User: How can a nanobody grip a protein surface where strands offer polar backbone groups right beside greasy and charged side chains? The target is a DUF4376 domain-containing protein.

Target sequence: MKQYFKIENGQKVFAGRRIVIGDMQVINPTHEQYLEAGYEEYVSPDPTPEELLERAISSKIARINSHDTSDAVNSFMLGGKSVWLSKADRVGLINSVNIEKQAGKEETTLWFDGIKYTLPVSEALLRLNELELYALKCYNVTQQHIAAVKALQTVEEVKEYDHTTGYPERLVFYI

Starting nanobody: QVQLQESGGGLVQPGGSLRLSCAASGTNIRNNNMGWYRQAPGKERELVASIMTPGIIGYAESVEGRFTISRDNVKNTLYLQMNSLKPEDTAMYYCRDITTNSWGQGTQVTVSS

Predicted complex (target, then binder):
């Protein structure tokens, strides 16, 4: 959004969206109407190289985090289909199955992609724990990419950085 | 060579029952992950039921409570008992040895009034 100002007593006084031209109030003025009222367009200083680098790093980190939550990274294969579970879901399932175990249950029921699986609680916990170890490896790769990007010295290096490398292969359960 | 041969398909009225068999040779299904899949015309092949080690049994929501997967390790044969059949169950049914990624040729099940 463009800003407009006048110099009053040596200070910039910024205009709002209501100004006076002659005897009339003008609401949501155009560029030309601001100039007619005696305002100047505020042109912010050009970004420094350091500011441009920081913006590029922030943008790349956002892309890294988006990749970290995509099917390419934190999903697994179950019965030939890709399944994605949030950390909250994985932690909740581990907790619930552990409670079932403490209650003396030998089997649990889990639902994935419209399939009801009935399996031993020990098997469910084994597989859920494998998922958490896989997720930890993915987390570490993501943090390594973030750290590497923050250490880059030029915008070009940041743009060329390939944040999709180094992730472990997805787990495959029950082909 | 692993070979899977399905049988037991046919034409049945709604509410009827069928038992599909899958005779396996060239593999021992005892310790293999096995499954039944189906494909209706114009649709993708979908998992219907699976029996996997160690004692993991899965059913698609659409057949849960009506279909039962089982196997006979002596006969090396996989079964699918289909009860309360619906027109929506009409499809070609395939046996799969998931462990070896081997498929049968299929048996047609048609549920029609």
């Amino acid at each position: 959004m463009k800003q407009y100002f006048k110099i009053e007593n040596g200070q910039k006084v910024f205009a709002g969206r209501r100004i006076v031209i002659g005897d009339m109030q003008v609401i949501n003025p155009t560029h030309e109407q601001y100039l007619e009222a005696g305002y100047e367009e505020y042109v912010s200083p050009d970004p420094t190289p350091e500011e441009l680098l920081e913006r590029a790093i922030s943008s790349k980190i956002a892309r890294i985090n988006s990749h970290d939550t995509s099917d390419a990274v934190n999903s697994f294969m179950l019965g030939g289909k890709s399944v994605w579970l949030s950390k909250a879901d994985r932690v909740g399932l581990i907790n619930s199955v552990n409670i079932e175990k403490q209650a003396g249950k030998e089997e649990t029921t889990l639902w994935f992609d419209g399939i009801k699986y009935t399996l031993p609680v020990s098997e469910a916990l084994l597989r859920l724990n494998e998922l958490e170890l896989y997720a930890l490896k993915c987390y570490n790769v993501t943090q390594q990419h973030i750290a590497a990007v923050k250490a880059l010295q030029t915008v070009e290096e940041v743009k060329e950085y390939d944040h999709t490398t180094g992730y472990p292969e997805r787990l495959v359960f029950y082909i | 060579q692993v070979q899977l041969q399905e049988s037991g398909g046919g034409l049945v009225q709604p509410g009827g029952s069928l038992r599909l068999s899958c005779a396996a040779s060239g593999t021992n299904i005892r310790n293999n992950n096995m499954g039944w899949y189906r494909q209706a015309p114009g649709k993708e092949r979908e998992l219907v039921a699976s029996i996997m080690t160690p004692g993991i049994i899965g059913y698609a929501e659409s057949v849960e409570g009506r279909f039962t997967i089982s196997r006979d390790n002596v006969k090396n044969t996989l079964y699918l008992q289909m009860n309360s059949l619906k027109p929506e169950d009409t499809a070609m049914y395939y046996c799969r040895d998931i462990t070896t990624n081997s498929w049968g040729q299929g048996t047609q099940v048609t549920v029609s009034s």

Model: Polar groups that give up water need new partners, and nonpolar side chains need a close fit. The structures and outcomes here are all computed by a prediction model, so real binding may differ. Nanobody numbering is sequential along the chain. The starting design, our first incumbent, has no reliable placement on the target.

User: What comes of N to F at position 33 in CDR1, with I to T at position 98 in CDR3?

Model: The variant ranks worse. Neither it nor the incumbent settles into a credible pose, so contacts cannot say why.

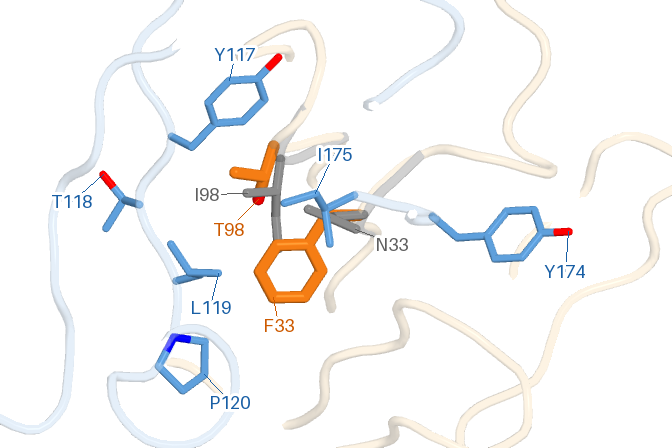
The edits at 33 and 98 near target Y174 and I175, with the old binder laid onto the new pose, old side chains gray, new ones orange and target residues blue. The close-ups each come from a single predicted structure, whose polar contacts are dashed; the text goes by what most predictions agree on, which may be fewer bonds.

User: And S to Y at position 50 with G to P at position 55, both in CDR2?

Model: This pair is predicted to bind worse. Proline restricts a backbone that glycine leaves flexible, but with the placement still uncertain, neither edit can be blamed.

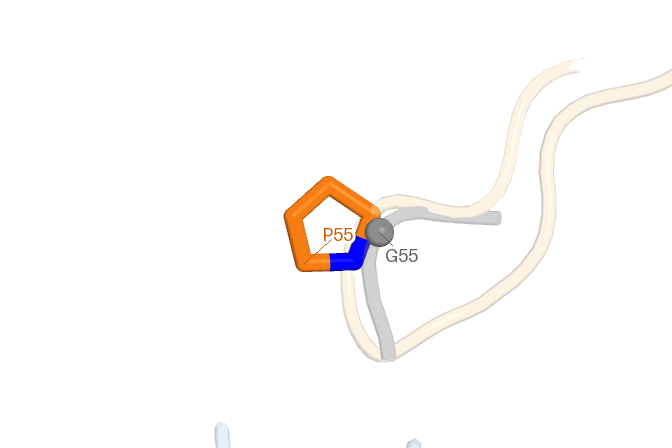
G to P at position 55, with the old binder laid onto the new pose and no target residue near enough to draw.

User: What about Y to I at position 59, also in CDR2?

Model: Predicted affinity increases greatly, and this variant becomes the incumbent. A defined pose emerges, with binder I59 hydrogen bonding to target K116, backbone to backbone. Binder I57 pairs likewise with target T118, so CDR2 runs alongside a target strand. The side chain's role is probably indirect: branched isoleucine favors an extended backbone and may fit where tyrosine's ring does not.

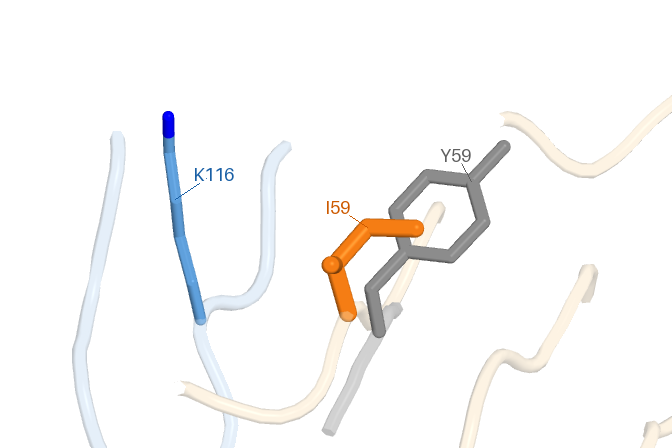
Y to I at position 59, beside target K116.

User: Next, N to I at position 33 and T to V at position 53?

Model: They are predicted to diminish binding sharply. Binder N33 grazes target Y174 and I175, whereas I33 rests against Y174. Binder T53 brushes Y174, and V53 has no lasting contact. Both edits remove polar groups that might support the loops, but the contacts hardly explain so large a drop.

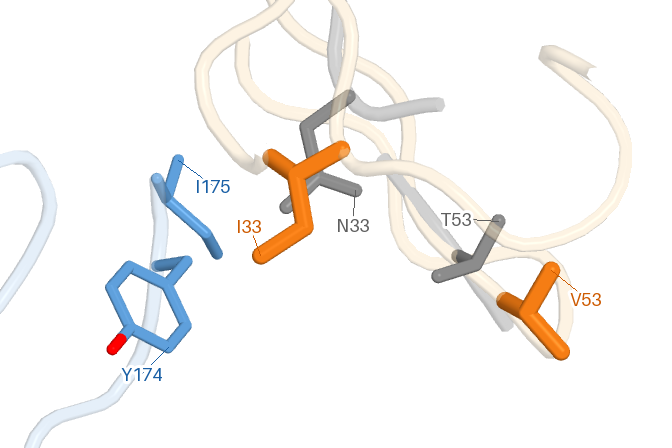
The edits at 33 and 53, with target Y174 and I175.

User: Suppose we take P to M at position 54, I to Y at 57, G to W at 58 and I to V at 98?

Model: The variant ranks far worse and has no dependable pose. In the incumbent, binder P54 meets target E123, I98 meets I175, and G58 skims target I115, K116 and Y117. Large rings at 57 and 58 could crowd the paired strands, though no edit is tested alone.

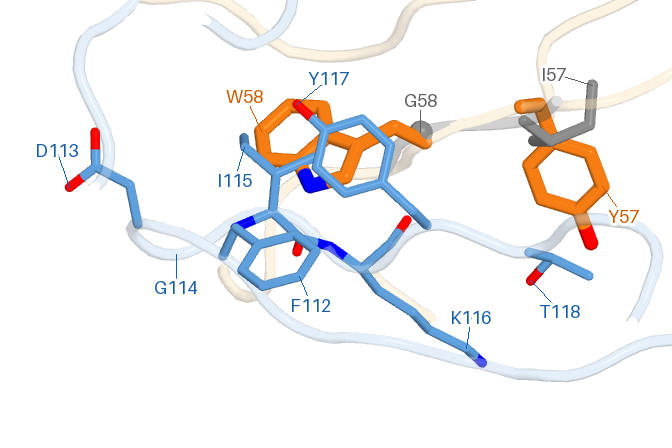
The edits at 57 and 58 laid onto the earlier pose, along target I115 through T118.

User: What does P to I at position 54 do alone?

Model: It is predicted to destabilize the complex severely. Isoleucine still lies against target E123, as proline does, but binder M52 loses its contact with target Y117. Proline's ring probably holds CDR2 in a shape that a merely nonpolar replacement cannot maintain.

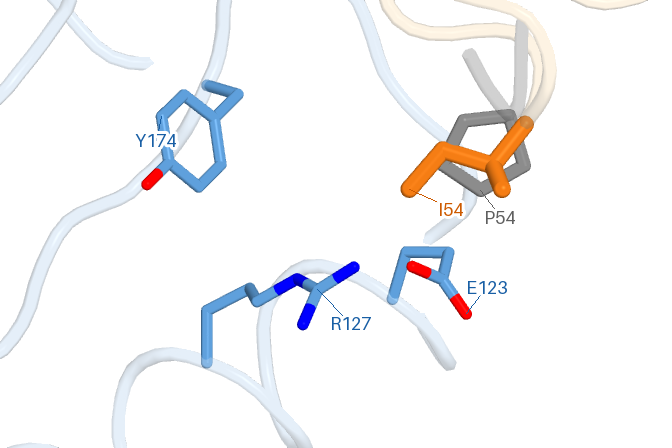
P to I at position 54, with target E123, R127 and Y174.

User: How about M to F at position 52 with I to V at position 56?

Model: Together they are predicted to boost binding, and both enter the incumbent. Binder 52 keeps target Y174 and trades Y117 for G79. The smaller V56 keeps target L119 and Y174 but gives up E123, while binder L47 leaves target I115. A flat ring may sit well against glycine's exposed backbone, although the credit belongs to the pair.

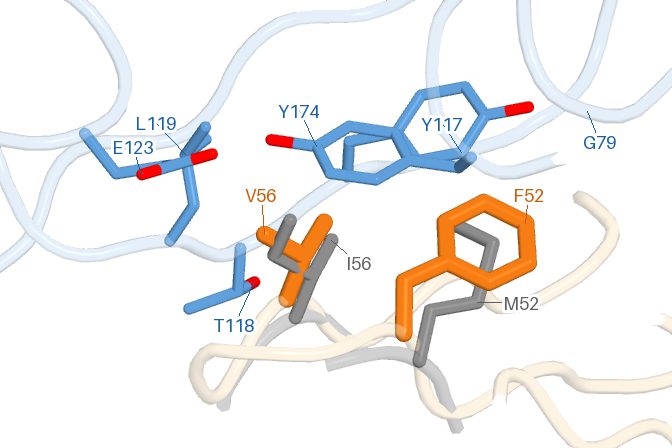
The edits at 52 and 56, with target G79, Y117, L119, E123 and Y174.

User: Now N to H at position 33, F to W at 52, P to D at 54 and I to V at 57?

Model: Predicted affinity decreases steeply, and the placement becomes unreliable. Tryptophan may be too large for the space by target G79 and Y174, and aspartate would put a negative charge beside target E123. Losing the proline could also be enough.

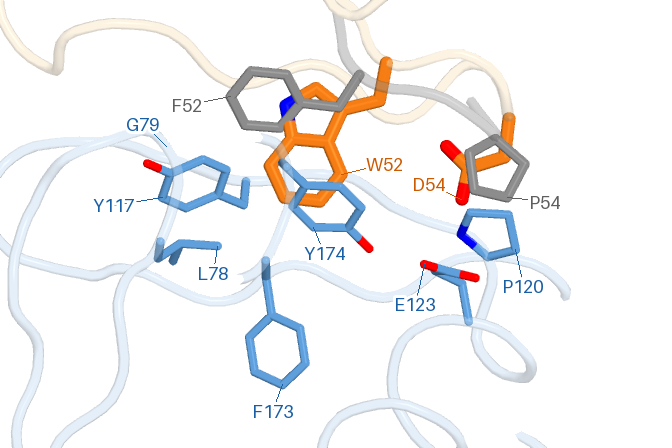
The edits at 52 and 54 laid onto the earlier pose, near target G79, E123 and Y174.

User: What happens with N to T at position 28 and G to R at position 55?

Model: The variant is predicted to bind worse. Binder 28 stays clear of the target either way. G55 only skims target T118, L119 and P120, while R55 leans on P120 and forms a salt bridge with target E107. Binder N33 and F52 gain target I175, and L47 regains I115, but F52 loses G79 and Y174, and P54 loses E123.

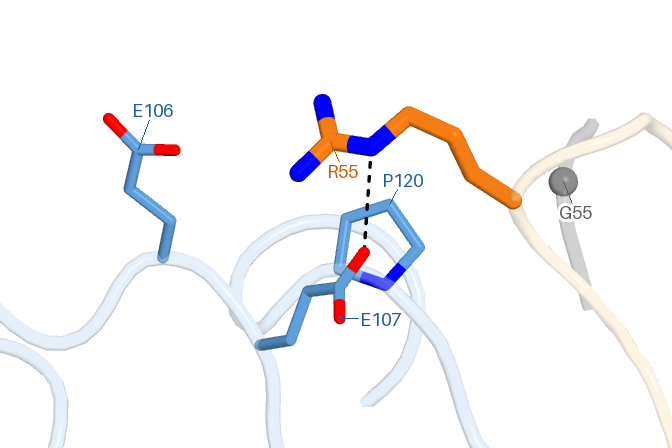
G to R at position 55, with target E106, E107 and P120.

User: And G to R at position 55 by itself?

Model: It also ranks worse. Arginine now bridges to target E106 as well as E107, with the same gains and losses elsewhere, so the edit at 28 is not needed for that shift. Here, exposed charge pairs seem to be poor compensation for disturbing binder F52 and P54.

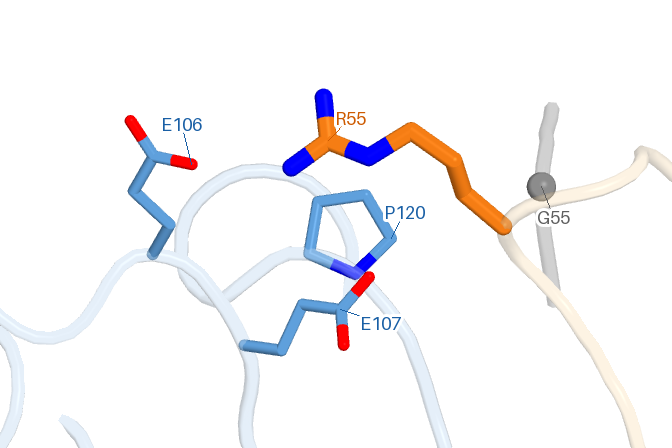
G to R at position 55 alone, with target E106, E107 and P120.

User: What about I to K at position 59?

Model: Lysine is predicted to diminish binding. The backbone hydrogen bond with target K116 survives, so the listed contacts do not account for it. Lysine favors strands less than isoleucine does, and its positive charge may be unwelcome near K116.

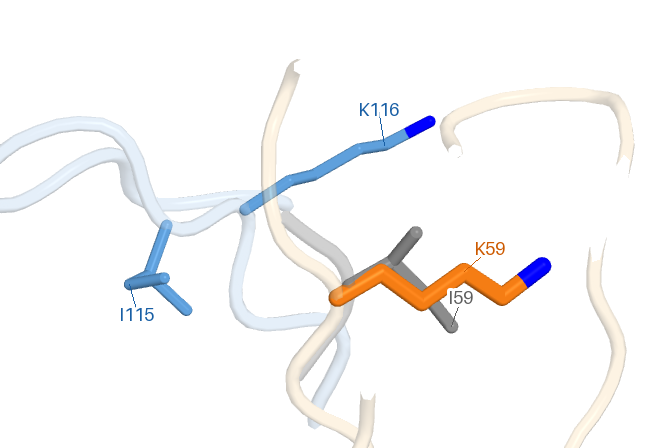
I to K at position 59, beside target I115 and K116.

User: How do F to Y at position 52 and G to Y at position 58 fare?

Model: The variant ranks far worse, with no trustworthy pose. The hydroxyl at 52 might lack a partner near target G79 and Y174, while a ring at 58 might wedge the binder away from the target strand. Their effects cannot be separated.

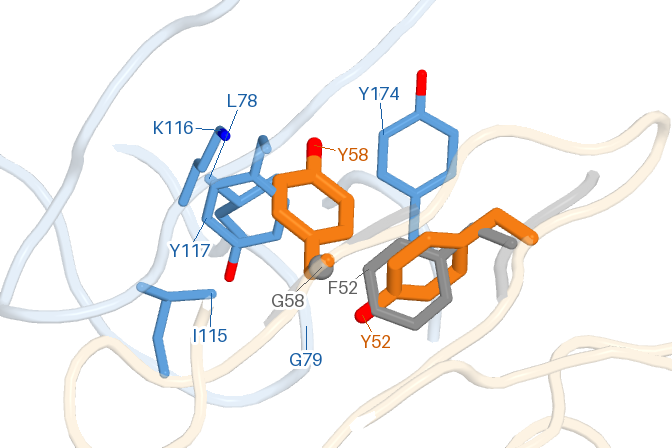
The edits at 52 and 58 laid onto the earlier pose, near target G79, I115, Y117 and Y174.

User: Then P to V at position 54, V to F at 56, I to V at 57 and G to S at 58?

Model: These are predicted to destabilize the complex badly, and the docking is again uncertain. Phenylalanine could overfill the space V56 occupies by target L119 and Y174, but the proline and both strand residues change too.

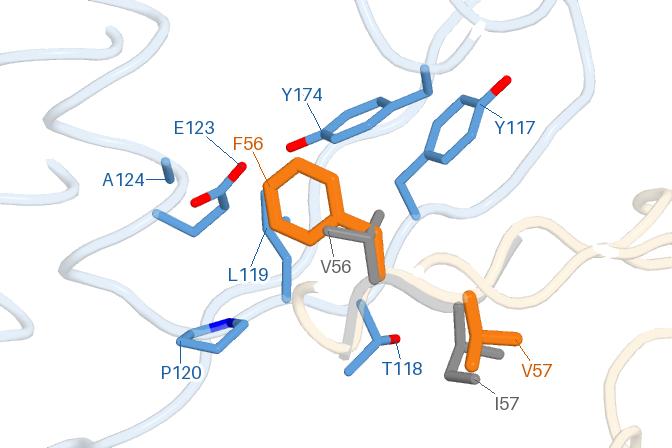
The edits at 56 and 57 laid onto the earlier pose, near target T118, L119 and Y174.

User: What of N to Q at position 33, F to L at 52, G to Q at 55 and V to A at 56?

Model: Predicted affinity decreases. Binder Q33 retains target Y174 and Q55 reaches P120, but L52 swaps G79 for Y117, A56 loses Y174, and P54 leaves E123. The smaller side chains at 52 and 56 plausibly underfill the nonpolar patch.

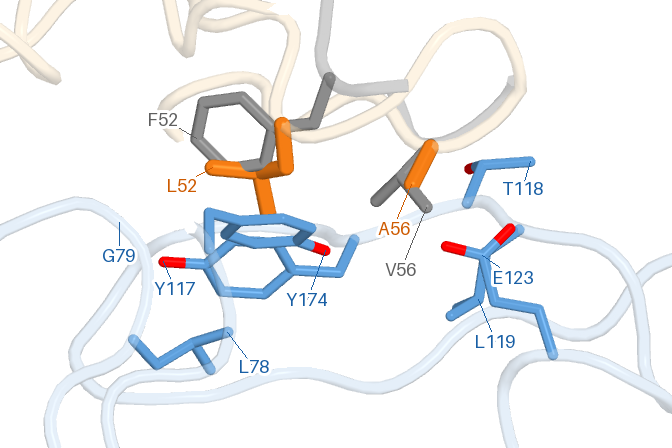
The edits at 52 and 56, with target G79, Y117, L119 and Y174.

User: And N to T at position 28, R to S at 30, G to R at 55 and I to F at 98?

Model: This variant is predicted to bind better and becomes the incumbent, with all its edits. Binder 28 and 30 make no stable target contact before or after. F98 keeps target I175 and adds G79. R55 rests on target P120 without the salt bridges, and F52 and P54 keep their partners.

The edits at 28 and 55 rank worse as a pair, so the difference lies with S30, F98 or both. The new ring may steady the pose enough to accommodate arginine, but it is not isolated.

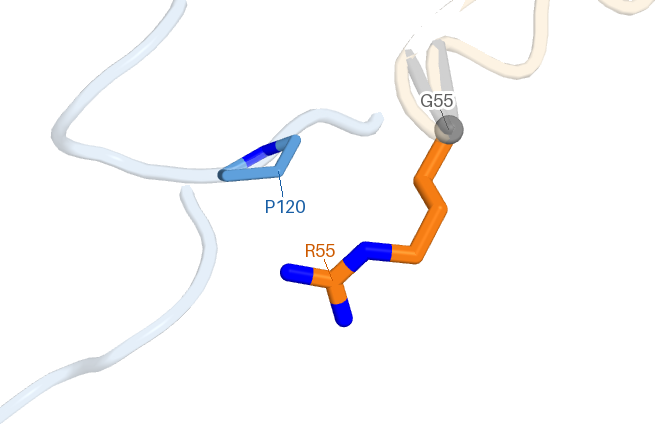
G to R at position 55, against target P120.

User: What follows from F to L at position 52 with F to I at position 98?

Model: The variant ranks worse. Binder L52 keeps target Y174 but moves from G79 to Y117, and I98 only grazes G79, Y174 and I175. Aromatic rings appear to cover this patch better, although both are removed at once.

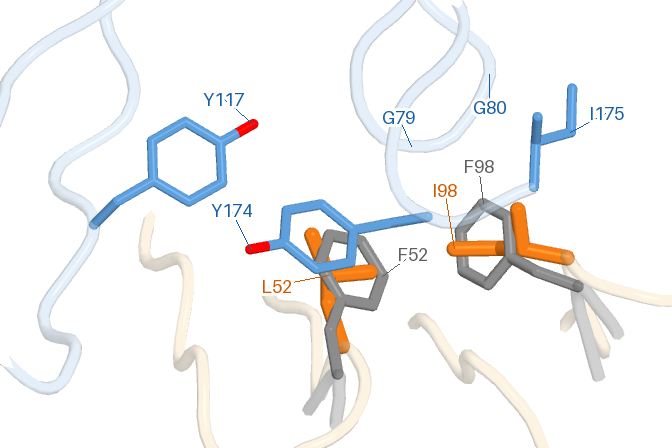
The edits at 52 and 98, with target G79, Y117, Y174 and I175.

User: How about V to N at position 56?

Model: That single edit is predicted to diminish binding drastically, leaving no convincing pose. Valine nestles against target L119 and Y174. Asparagine is similar in size but polar, so the likely cost is burying an amide in greasy surroundings.

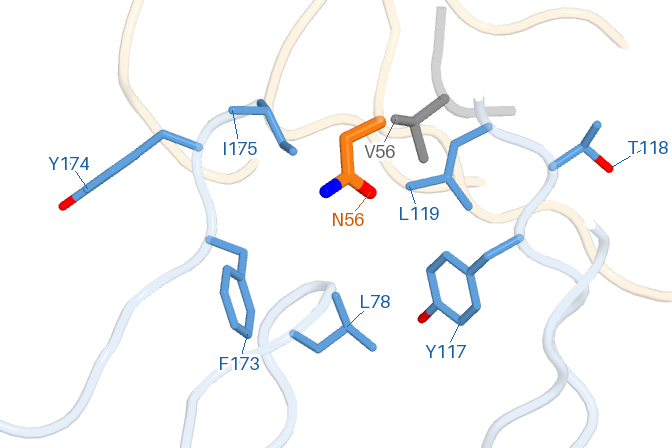
V to N at position 56, with target L78, L119 and Y174.

User: And F to I at position 52, P to L at 54, I to V at 57 and I to H at 59?

Model: The variant ranks far worse and cannot be placed reliably. It removes the ring by target G79, the proline by E123 and both isoleucines along the target strand, so no single cause stands out.

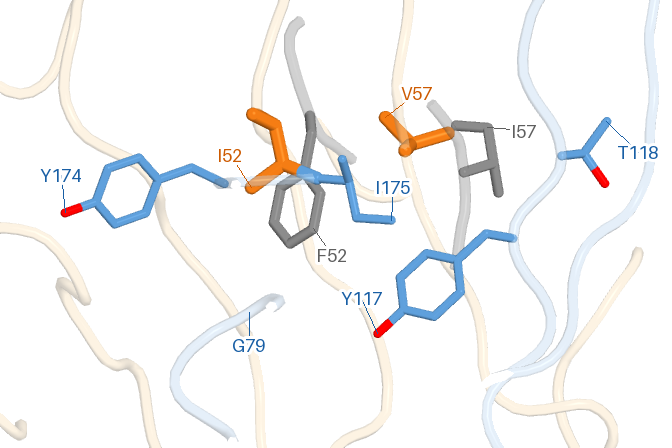
The edits at 52 and 57, with target G79, Y117, T118 and Y174.

User: Which design is best overall?

Model: The incumbent carrying T28, S30, F52, R55, V56, I59 and F98 ranks far better than the start, though its predicted interface is only moderately confident.

Final nanobody: QVQLQESGGGLVQPGGSLRLSCAASGTTISNNNMGWYRQAPGKERELVASIFTPRVIGIAESVEGRFTISRDNVKNTLYLQMNSLKPEDTAMYYCRDFTTNSWGQGTQVTVSS

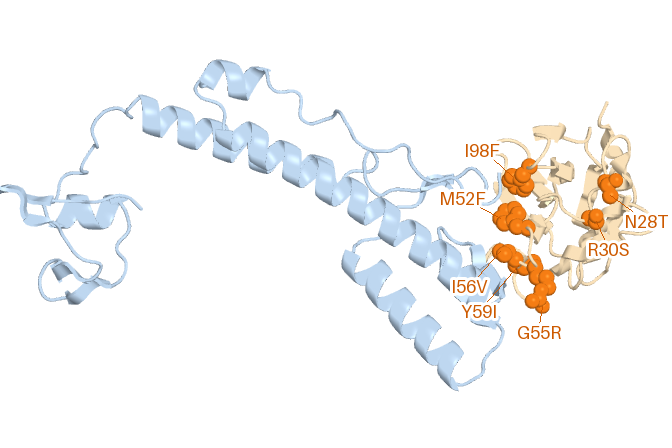
The final complex, target pale blue and binder pale orange, with side chains that differ from the start as orange spheres.

User: What does this target want from a binder?

Model: The predictions favor strand pairing next to close nonpolar contact. Binder I57 and I59 pair with the backbone of target T118 and K116, and isoleucine is the best residue tried at 59. In the framework, binder E61 extends the pairing to target G114 and touches W111, while E64 forms a salt bridge with K116.

Around target G79, L119, Y174 and I175, they favor phenylalanine at binder 52 and 98 and a compact nonpolar residue at 56, though the evidence for the rings comes from combined edits. Binder N33 borders Y174, and rigid P54 sits against target E123.

They disfavor replacing P54, asparagine at 56 and lysine at 59. Changes at 57 or 58 also accompany large predicted losses, always among other edits. R55 by target P120 depends on context, and the predictions do not reward its salt bridges when the neighboring contacts are lost.